Side-chain substitutions in a minibinder against an HPt domain-containing protein

The starting design is a 74-residue minibinder that lays its first and third helices against a helical face of its target, an HPt domain-containing protein from Nereida. None of the binders described here has been made or tested, and their structures and binding effects are all computed.

Target sequence, which may be one domain of the protein: MIDWAQVRALQSDVGDEIFDEVVKIFDIETRGLIGALEGSTTDAERSKIAHGIRGSAVNFGMSDVVEAAKQIEQQPENVAHVATLRQAYDSTIDVFLTNLGAKRLNQEFG

Starting binder sequence: MEEEDEEDERFIMDVLRRLIRILTNFSGKKKGPDEVLYKLDKLEEIVPRAPSDESSKRFIRLIRKLKEEVKKKQ

Modelled complex:
Amino acid sequence: MIDWAQVRALQSDVGDEIFDEVVKIFDIETRGLIGALEGSTTDAERSKIAHGIRGSAVNFGMSDVVEAAKQIEQQPENVAHVATLRQAYDSTIDVFLTNLGAKRLNQEFG
Amino acid sequence: MEEEDEEDERFIMDVLRRLIRILTNFSGKKKGPDEVLYKLDKLEEIVPRAPSDESSKRFIRLIRKLKEEVKKKQ
């Protein structure tokens, strides 16, 4: 799921403006990489792309995304794992961004 | 598949991953402010070598803003 203690501590320490920018870049690039996974034609290509996604997602405590990307690295020939990663990411990023919006409103006075 | 756009994406994700790791170490108090500022300075030195001027400008701006936040907590 999401390690909210880690995320909130990071957000508080760097400020909303910096944190929002980093999250925006992460989301844009990760969506692009998932699209590349869905269009990939080789096991090596899928493994490389999944490795990159896993590395970034681990820093945001997104355990479902990390696990789905690991499955692709371990079994790149099983393309069903790509759909699993897409679903895990879409669910996780929606929850992540929704809770950041609510959290920011609460932190404006801190 | 060996595309020039893929190399740009890898550079952007690598810099982003390094930045997030520095932020996580700072927030988790695994590194003190002086060490965090040192690592941010080193990352800032690498960023101008980016394949794209837009990526360089964006990361330099973020790194500088982050250094300001770290200094406030010293």
């Amino acid at each position: 799921m999401i390690d909210w203690a880690q995320v909130r501590a990071l957000q508080s320490d760097v400020g909303d403006e910096i944190f929002d920018e980093v999250v925006k870049i992460f989301d844009i690039e990760t969506r692009g990489l998932i699209g590349a996974l869905e269009g990939s034609t080789t096991d090596a290509e899928r493994s490389k792309i999944a490795h990159g996604i896993r590395g970034s997602a681990v820093n945001f405590g997104m355990s479902d995304v990390v696990e789905a990307a690991k499955q692709i690295e371990q079994q790149p020939e099983n393309v069903a794992h790509v759909a699993t990663l897409r679903q895990a990411y879409d669910s996780t990023i929606d929850v992540f961004l929704t809770n950041l919006g609510a959290k920011r409103l609460n932190q404006e006075f801190g | 598949m060996e595309e020039e756009d893929e190399e740009d994406e890898r550079f952007i994700m690598d810099v982003l991953r390094r930045l997030i790791r520095i932020l996580t170490n700072f927030s988790g108090k695994k590194k003190g402010p002086d060490e965090v500022l040192y690592k941010l300075d080193k990352l800032e030195e690498i960023v101008p070598r980016a394949p794209s001027d837009e990526s360089s400008k964006r990361f330099i701006r973020l790194i500088r803003k982050l250094k300001e936040e770290v200094k406030k907590k010293q």

Along binder helix 1, I12 and M13 rest on target E29, with M13 also reaching target L33. L16 lies against target I25 and F26, R17 against target G55, I20 against target V22, N59 and F60, and L23 against target L10 and V14. Binder S27 hydrogen-bonds to target D13, while binder E9 sits close to the like charge of target E29.

On binder helix 3, F59, L62 and L66 cover target I25, E21, I18 and V14. Binder R58, K65 and K73 form salt bridges with target E21, E17 and D13, respectively. Each variant is made from the parent sequence, meaning the best design so far, and every substitution is in the binder.

1. With E3->Q, predicted affinity is about level with that of the parent sequence. Neither glutamate nor glutamine at this early position in helix 1 keeps a lasting contact with the target, so removing the charge probably has little to act on. The substitution is not retained.

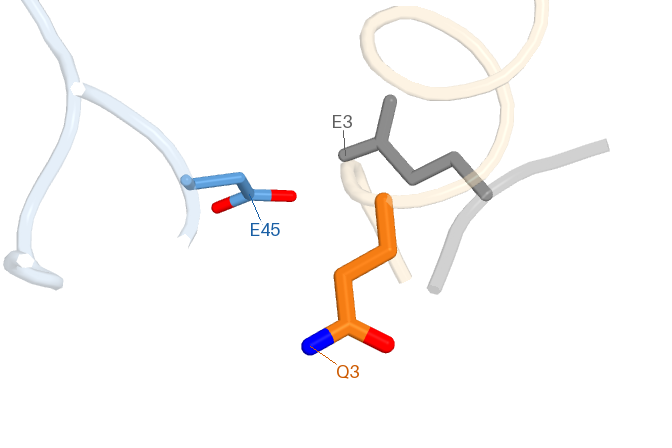
E3->Q is shown with target E45, with the old side chain in gray, the new one in orange and the target in blue. The close-ups each come from a single predicted structure, whose polar contacts are dashed; the text goes by what most predictions agree on, which may be fewer bonds.

2. After M1->K + I12->R + L62->M + K73->R, the binder is expected to bind more loosely. In the parent, M1 makes no steady contact, I12 rests on target E29, L62 on target E21, and K73 pairs with target D13. The variant has no reliably modelled position on the target, and the loss cannot be assigned to any one substitution. The parent stands.

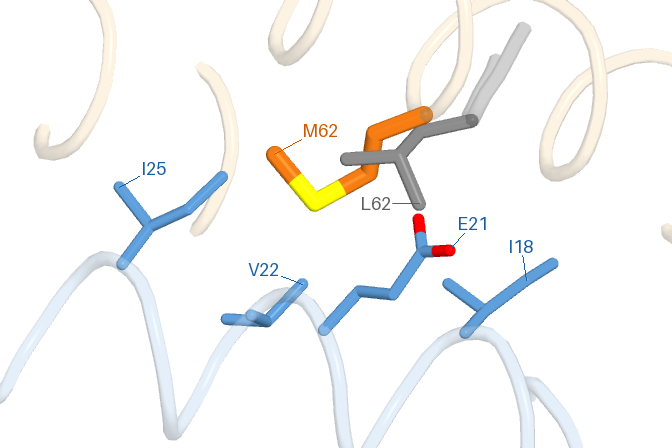
L62->M is shown with target I18, E21, V22 and I25.

3. The M13->L substitution seems to hurt predicted binding. Methionine lies across target E29 and L33, whereas the leucine variant yields no dependable complex. Leucine is also hydrophobic, but it is shorter and branched, and it may fit less well with the neighbors it has in this parent. The substitution is set aside.

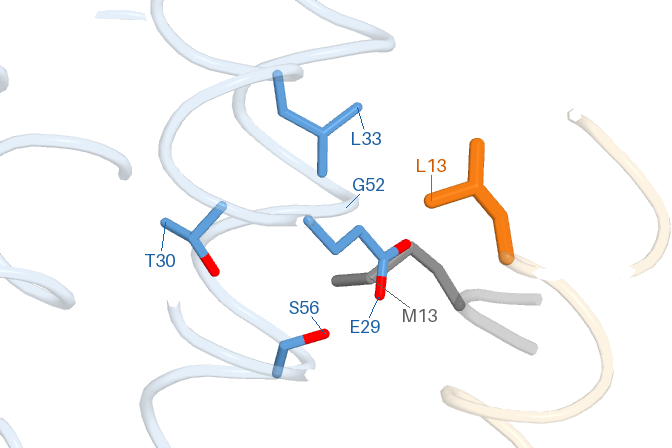
M13->L is shown with target E29, T30, L33, G52 and S56.

4. Computationally, the binder carrying E2->R + L16->M compares unfavorably with the parent sequence. Binder E2 has no regular partner, while L16 meets target I25 and F26. Position 16 is therefore the more obvious suspect, but the variant's placement is uncertain and the substitutions are not separated. Neither is kept.

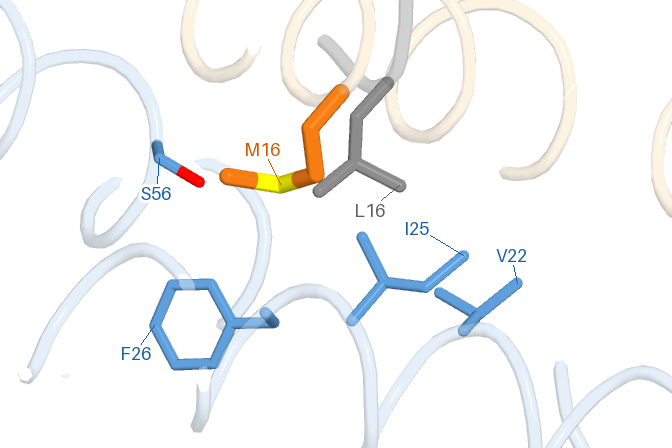
L16->M is shown with target V22, I25, F26 and S56.

5. Against the parent sequence, R17->Q + K65->F is predicted to give a poorer binder. R17 originally lies over target G55, and K65 touches target I18 while pairing with target E17. Phenylalanine cannot form that salt bridge, which may contribute, although the new contacts cannot be read with confidence. The parent is unchanged.

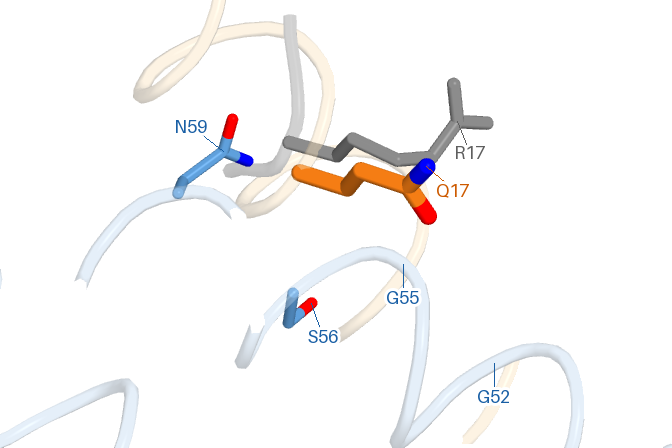
R17->Q is shown with target G52, G55, S56 and N59.

6. With I20->Q + R58->K + E69->Y + K73->N, predicted affinity falls. A polar amide replaces the isoleucine facing target V22, N59 and F60, and asparagine lacks the charge that paired K73 with target D13. The residues meeting target E21 and V14 change too. Any of these could matter, but no trustworthy structure emerges to distinguish them, and the variant is dropped.

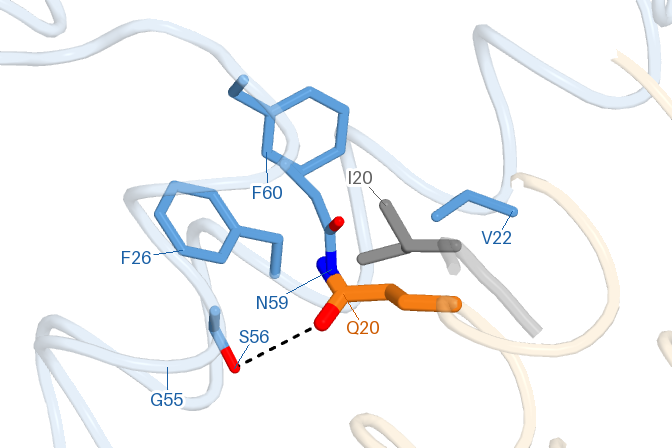
I20->Q is shown with target V22, F26, G55, S56, N59 and F60.

7. After L16->K + R17->T, the binder is predicted to hold the target less tightly. Lysine brings a charge to the position that covered target I25 and F26. Threonine is shorter than the arginine that reached target G55, and it is generally less favorable in a helix. These remain possible causes only, since the bound arrangement is unresolved. The parent is retained.

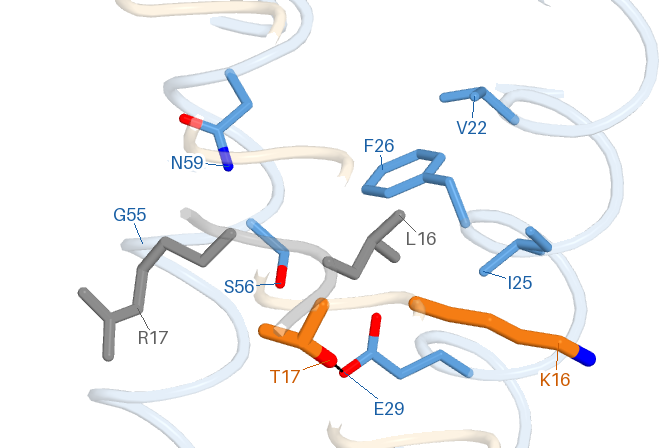
L16->K + R17->T is shown with target V22, I25, F26, E29, G55, S56 and N59.

8. The R10->A + L16->S + L62->K + K65->M combination appears to weaken modelled binding and is discarded. Binder R10 only grazes target K48, but L16 and L62 supply nonpolar surface against target I25, F26 and E21, and K65 pairs with target E17. Giving up both leucines and that charge is plausibly costly, though the variant cannot be placed securely.

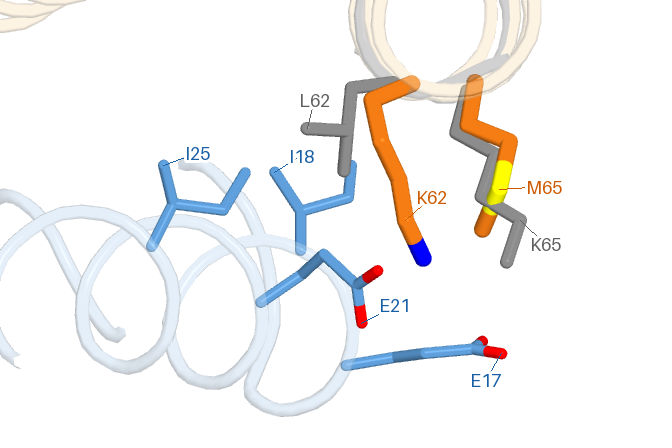
L62->K + K65->M is shown with target E17, I18, E21 and I25, with the variant overlaid on the parent's pose.

9. In the calculation, the binder carrying E9->L + K73->R fares worse than the parent sequence. Leucine removes a negative charge near target E29, and arginine could in principle preserve the salt bridge to target D13. The old contacts thus do not explain the result, and the new ones are undetermined. Neither substitution goes forward.

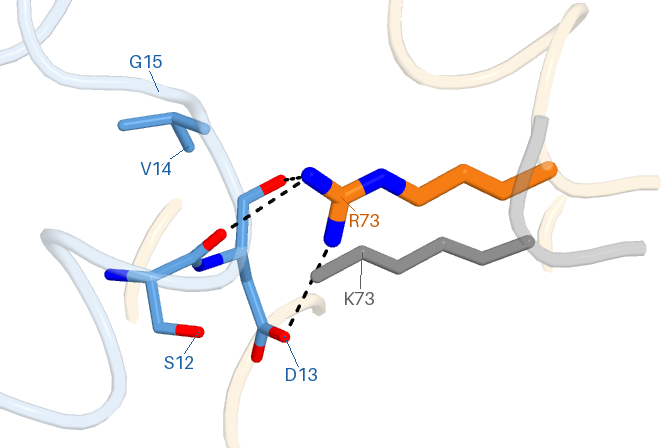
K73->R is shown with target S12, D13, V14 and G15.

10. Relative to the parent sequence, R10->Q + L66->W is predicted to leave a weaker binder. R10 has only a marginal contact with target K48, whereas L66 fits against target V14 and I18. The much larger tryptophan may crowd this patch, but there is no dependable model of the complex to confirm it. The parent stays.

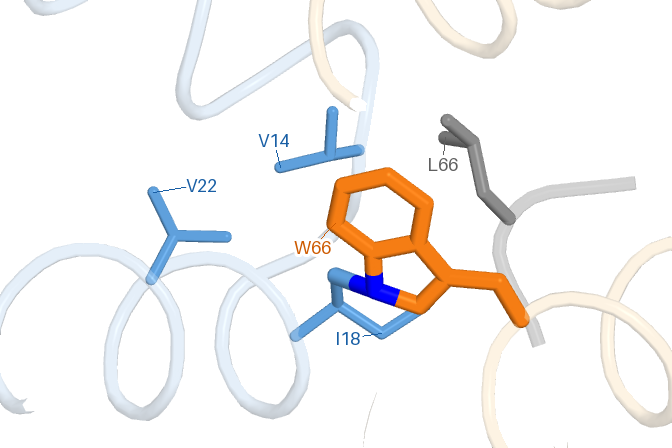
L66->W is shown with target V14, I18 and V22.

11. With L16->A + R17->Y + R58->K + L62->Y, predicted affinity drops sharply. Alanine removes most of the side chain facing target I25 and F26, rigid rings replace the residues lying on target G55 and E21, and lysine shortens the charged partner of target E21. A gap combined with misplaced bulk could explain the loss, although the binding geometry is uncertain. The variant is rejected.

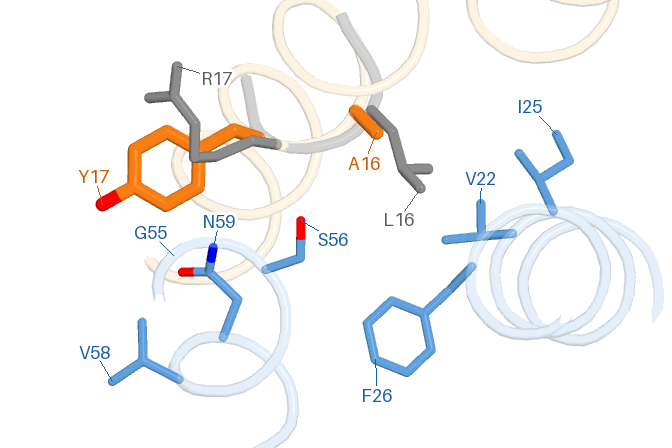
L16->A + R17->Y is shown with target V22, I25, F26, G55, S56, V58 and N59, with the variant overlaid on the parent's pose.

12. After R17->Q + L19->K + I20->L + L66->I, the binder is expected to bind far more loosely. Besides changing the residue over target G55, this set puts a charge where L19 brushed target V22 and alters the branching of I20 and L66, which both meet hydrophobic target residues. No convincing complex is found, so the cause remains open. The starting design is still the parent.

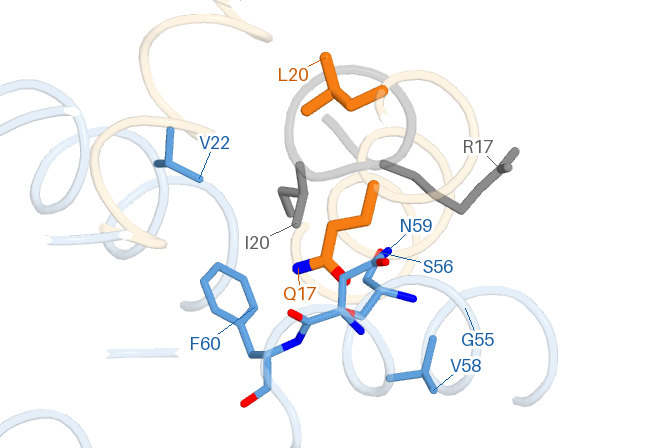
R17->Q + I20->L is shown with target V22, G55, S56, V58, N59 and F60, with the variant overlaid on the parent's pose.

13. The L16->R + F59->M pair seems to do little to predicted binding. R16 keeps contact with target I25 and trades target F26 for a salt bridge with target E29, while M59 loses the phenylalanine's hold on target I25. Elsewhere, binder T24 gains target N59, but I12, R17 and I20 lose target E29, G55 and F60, respectively. The new charge pair may offset the lost packing. The variant is not adopted.

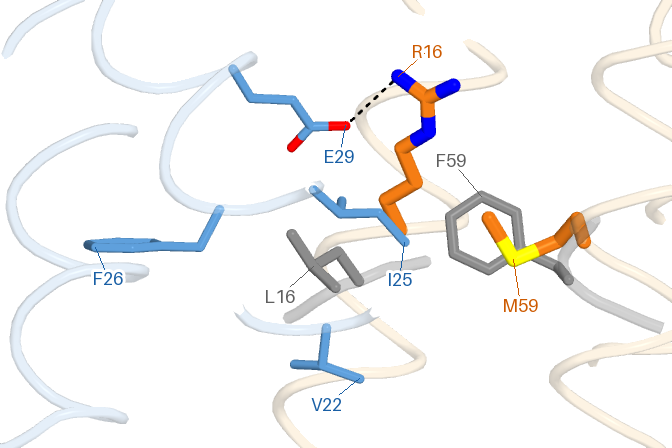
L16->R + F59->M is shown with target V22, I25, F26 and E29.

14. Computationally, the binder carrying E9->D + R58->Y + K65->E + L66->F binds less well than the parent sequence. It lacks the positive charges that paired with target E21 and E17, keeps an acid at the position near target E29, and enlarges the residue facing target V14 and I18. A poorer charge match with this acidic surface is a reasonable inference, though the variant's own contacts are unknown. It is set aside.

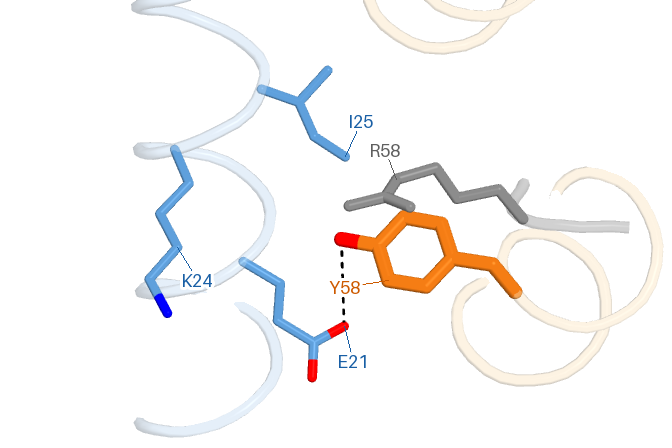
R58->Y is shown with target E21, K24 and I25.

15. Against the parent sequence, E9->R + R10->L is predicted to give a better binder. Where E9 faced a like charge, R9 forms a salt bridge with target E29 and lies along target G32 and L33. Binder L10 settles against target L33 and K48, replacing an arginine that only skimmed that positively charged lysine. Binder E6 gains target E45 and I49 and M13 gains target S56, while L16 loses target I25, L23 loses target L10, and S27 loses its hydrogen bond to the backbone of target A9. Better charge matching and added nonpolar contact may both contribute. This variant becomes the parent sequence.

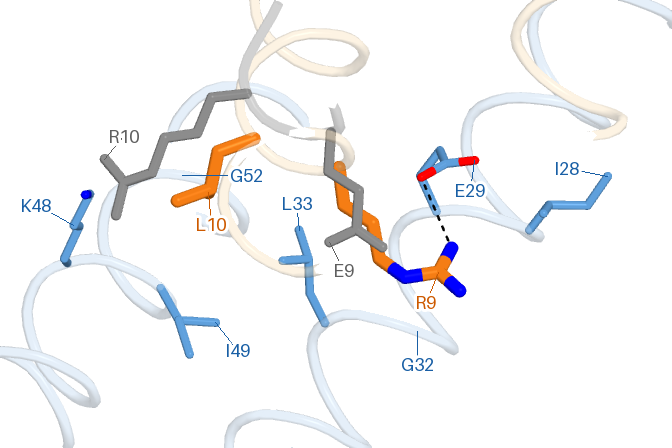
E9->R + R10->L is shown with target I28, E29, G32, L33, K48, I49 and G52.

16. With R9->W, predicted affinity goes down. Tryptophan still covers target G32 and L33 and extends to target A36, but the packing and salt bridge with target E29 disappear. Other contacts shift, with M13 gaining target T30 and L16 losing target V22, for example. The ring's nonpolar surface apparently cannot replace what arginine does at target E29, so R9 stays.

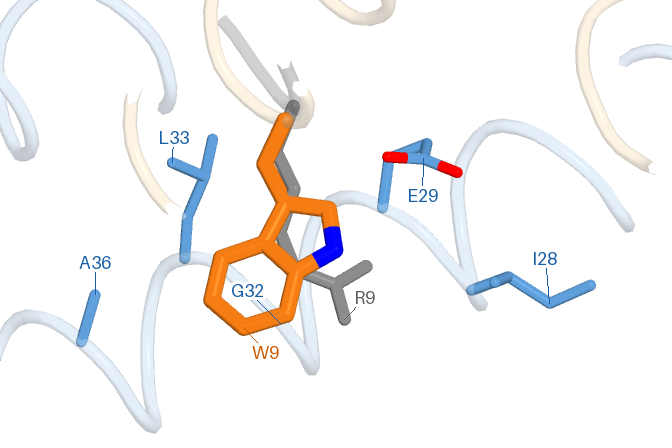
R9->W is shown with target I28, E29, G32, L33 and A36.

17. After M13->L + L16->M + R17->Q + T24->K, the binder is expected to bind more tightly. L13 retains the contacts that methionine makes in this parent, with target F26, E29, L33 and S56. M16 keeps target V22 and F26 and also reaches target S56 and F60, as suits a longer, flexible side chain. Q17 gives up target G55 but hydrogen-bonds to target S56, and binder K24 rests on target D13, which threonine scarcely reached. Binder R58 loses contact with target K24. The substitutions at 13, 16 and 17 each appear in poorer variants above, suggesting that their value depends on the surrounding sequence. None can be credited alone, and all enter the new parent sequence.

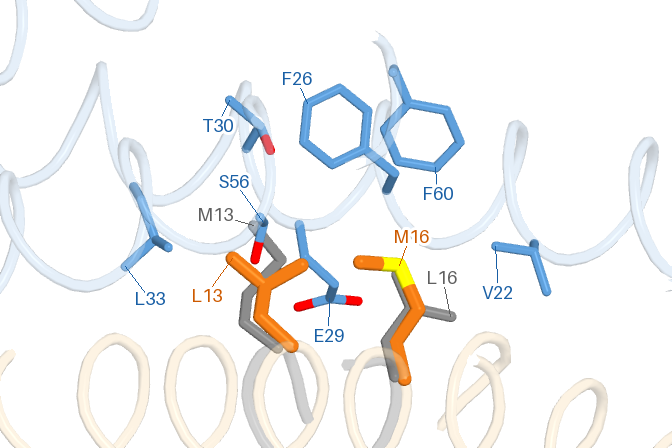
M13->L + L16->M is shown with target V22, F26, E29, T30, L33, S56 and F60.

18. The L66->A substitution seems to help predicted binding. Leucine presses against target I18, which alanine hardly reaches. Binder L23 now takes up contact with target I18 and binder K24 forms a salt bridge with target D13, although M16 loses target S56. A smaller side chain on helix 3 may let this end of helix 1 seat more closely. The substitution is kept.

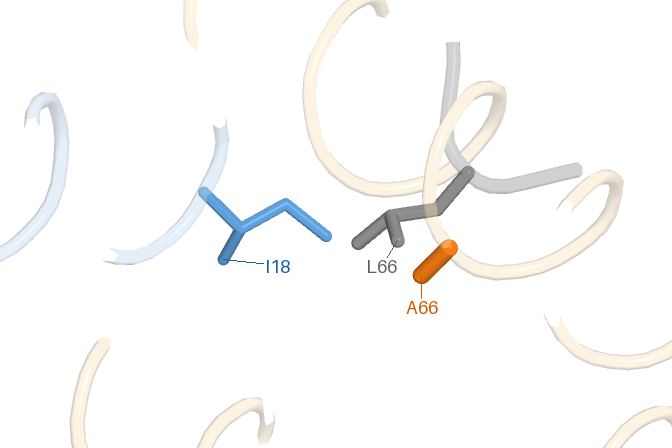
L66->A is shown with target I18.

The best design overall is variant 18, which carries E9->R + R10->L + M13->L + L16->M + R17->Q + T24->K + L66->A. It is predicted to bind far better than the starting design, and its interface is modelled with confidence.

Final binder sequence: MEEEDEEDRLFILDVMQRLIRILKNFSGKKKGPDEVLYKLDKLEEIVPRAPSDESSKRFIRLIRKAKEEVKKKQ

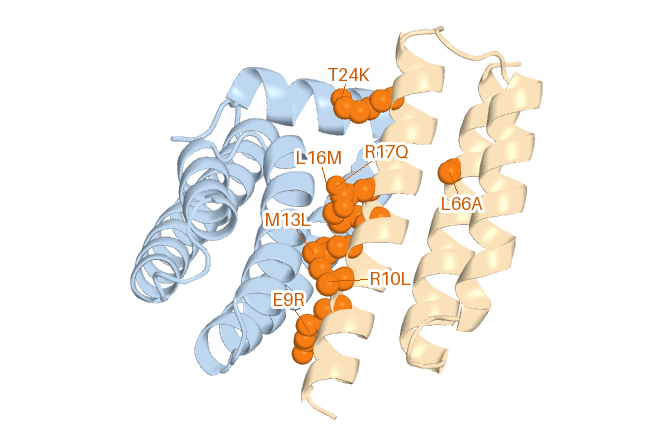
The final complex is shown with the target in pale blue, the binder in pale orange and the side chains that differ from the start as orange spheres.

The predictions favor a binder whose first helix presents a nonpolar stripe to this target. Binder L10 covers target L33, L13 and M16 meet target F26, M16 also spans target V22, I25 and F60, I20 meets target L10 and N59, and L23 covers target V14 and I18. Beside the stripe, glutamine at position 17 offers a hydrogen bond to target S56. Helix 3 adds hydrophobic support through F59 on target I25 and L62 on target I18, while a small residue is preferred at position 66.

Around this core, the predictions favor long, positively charged side chains opposite the target's acids: R9 for target E29, K24 for target D13 and K65 for target E17. They disfavor tryptophan in place of R9. Variants with an aromatic residue at binder position 66, a very small one at 16, a polar one at 20 or no positive charge at 65 also fare worse, although each of these warnings comes from combined substitutions. Even a conservative exchange needs judging in context, since leucine at position 13 lowers predicted binding in the starting design yet belongs to the best one.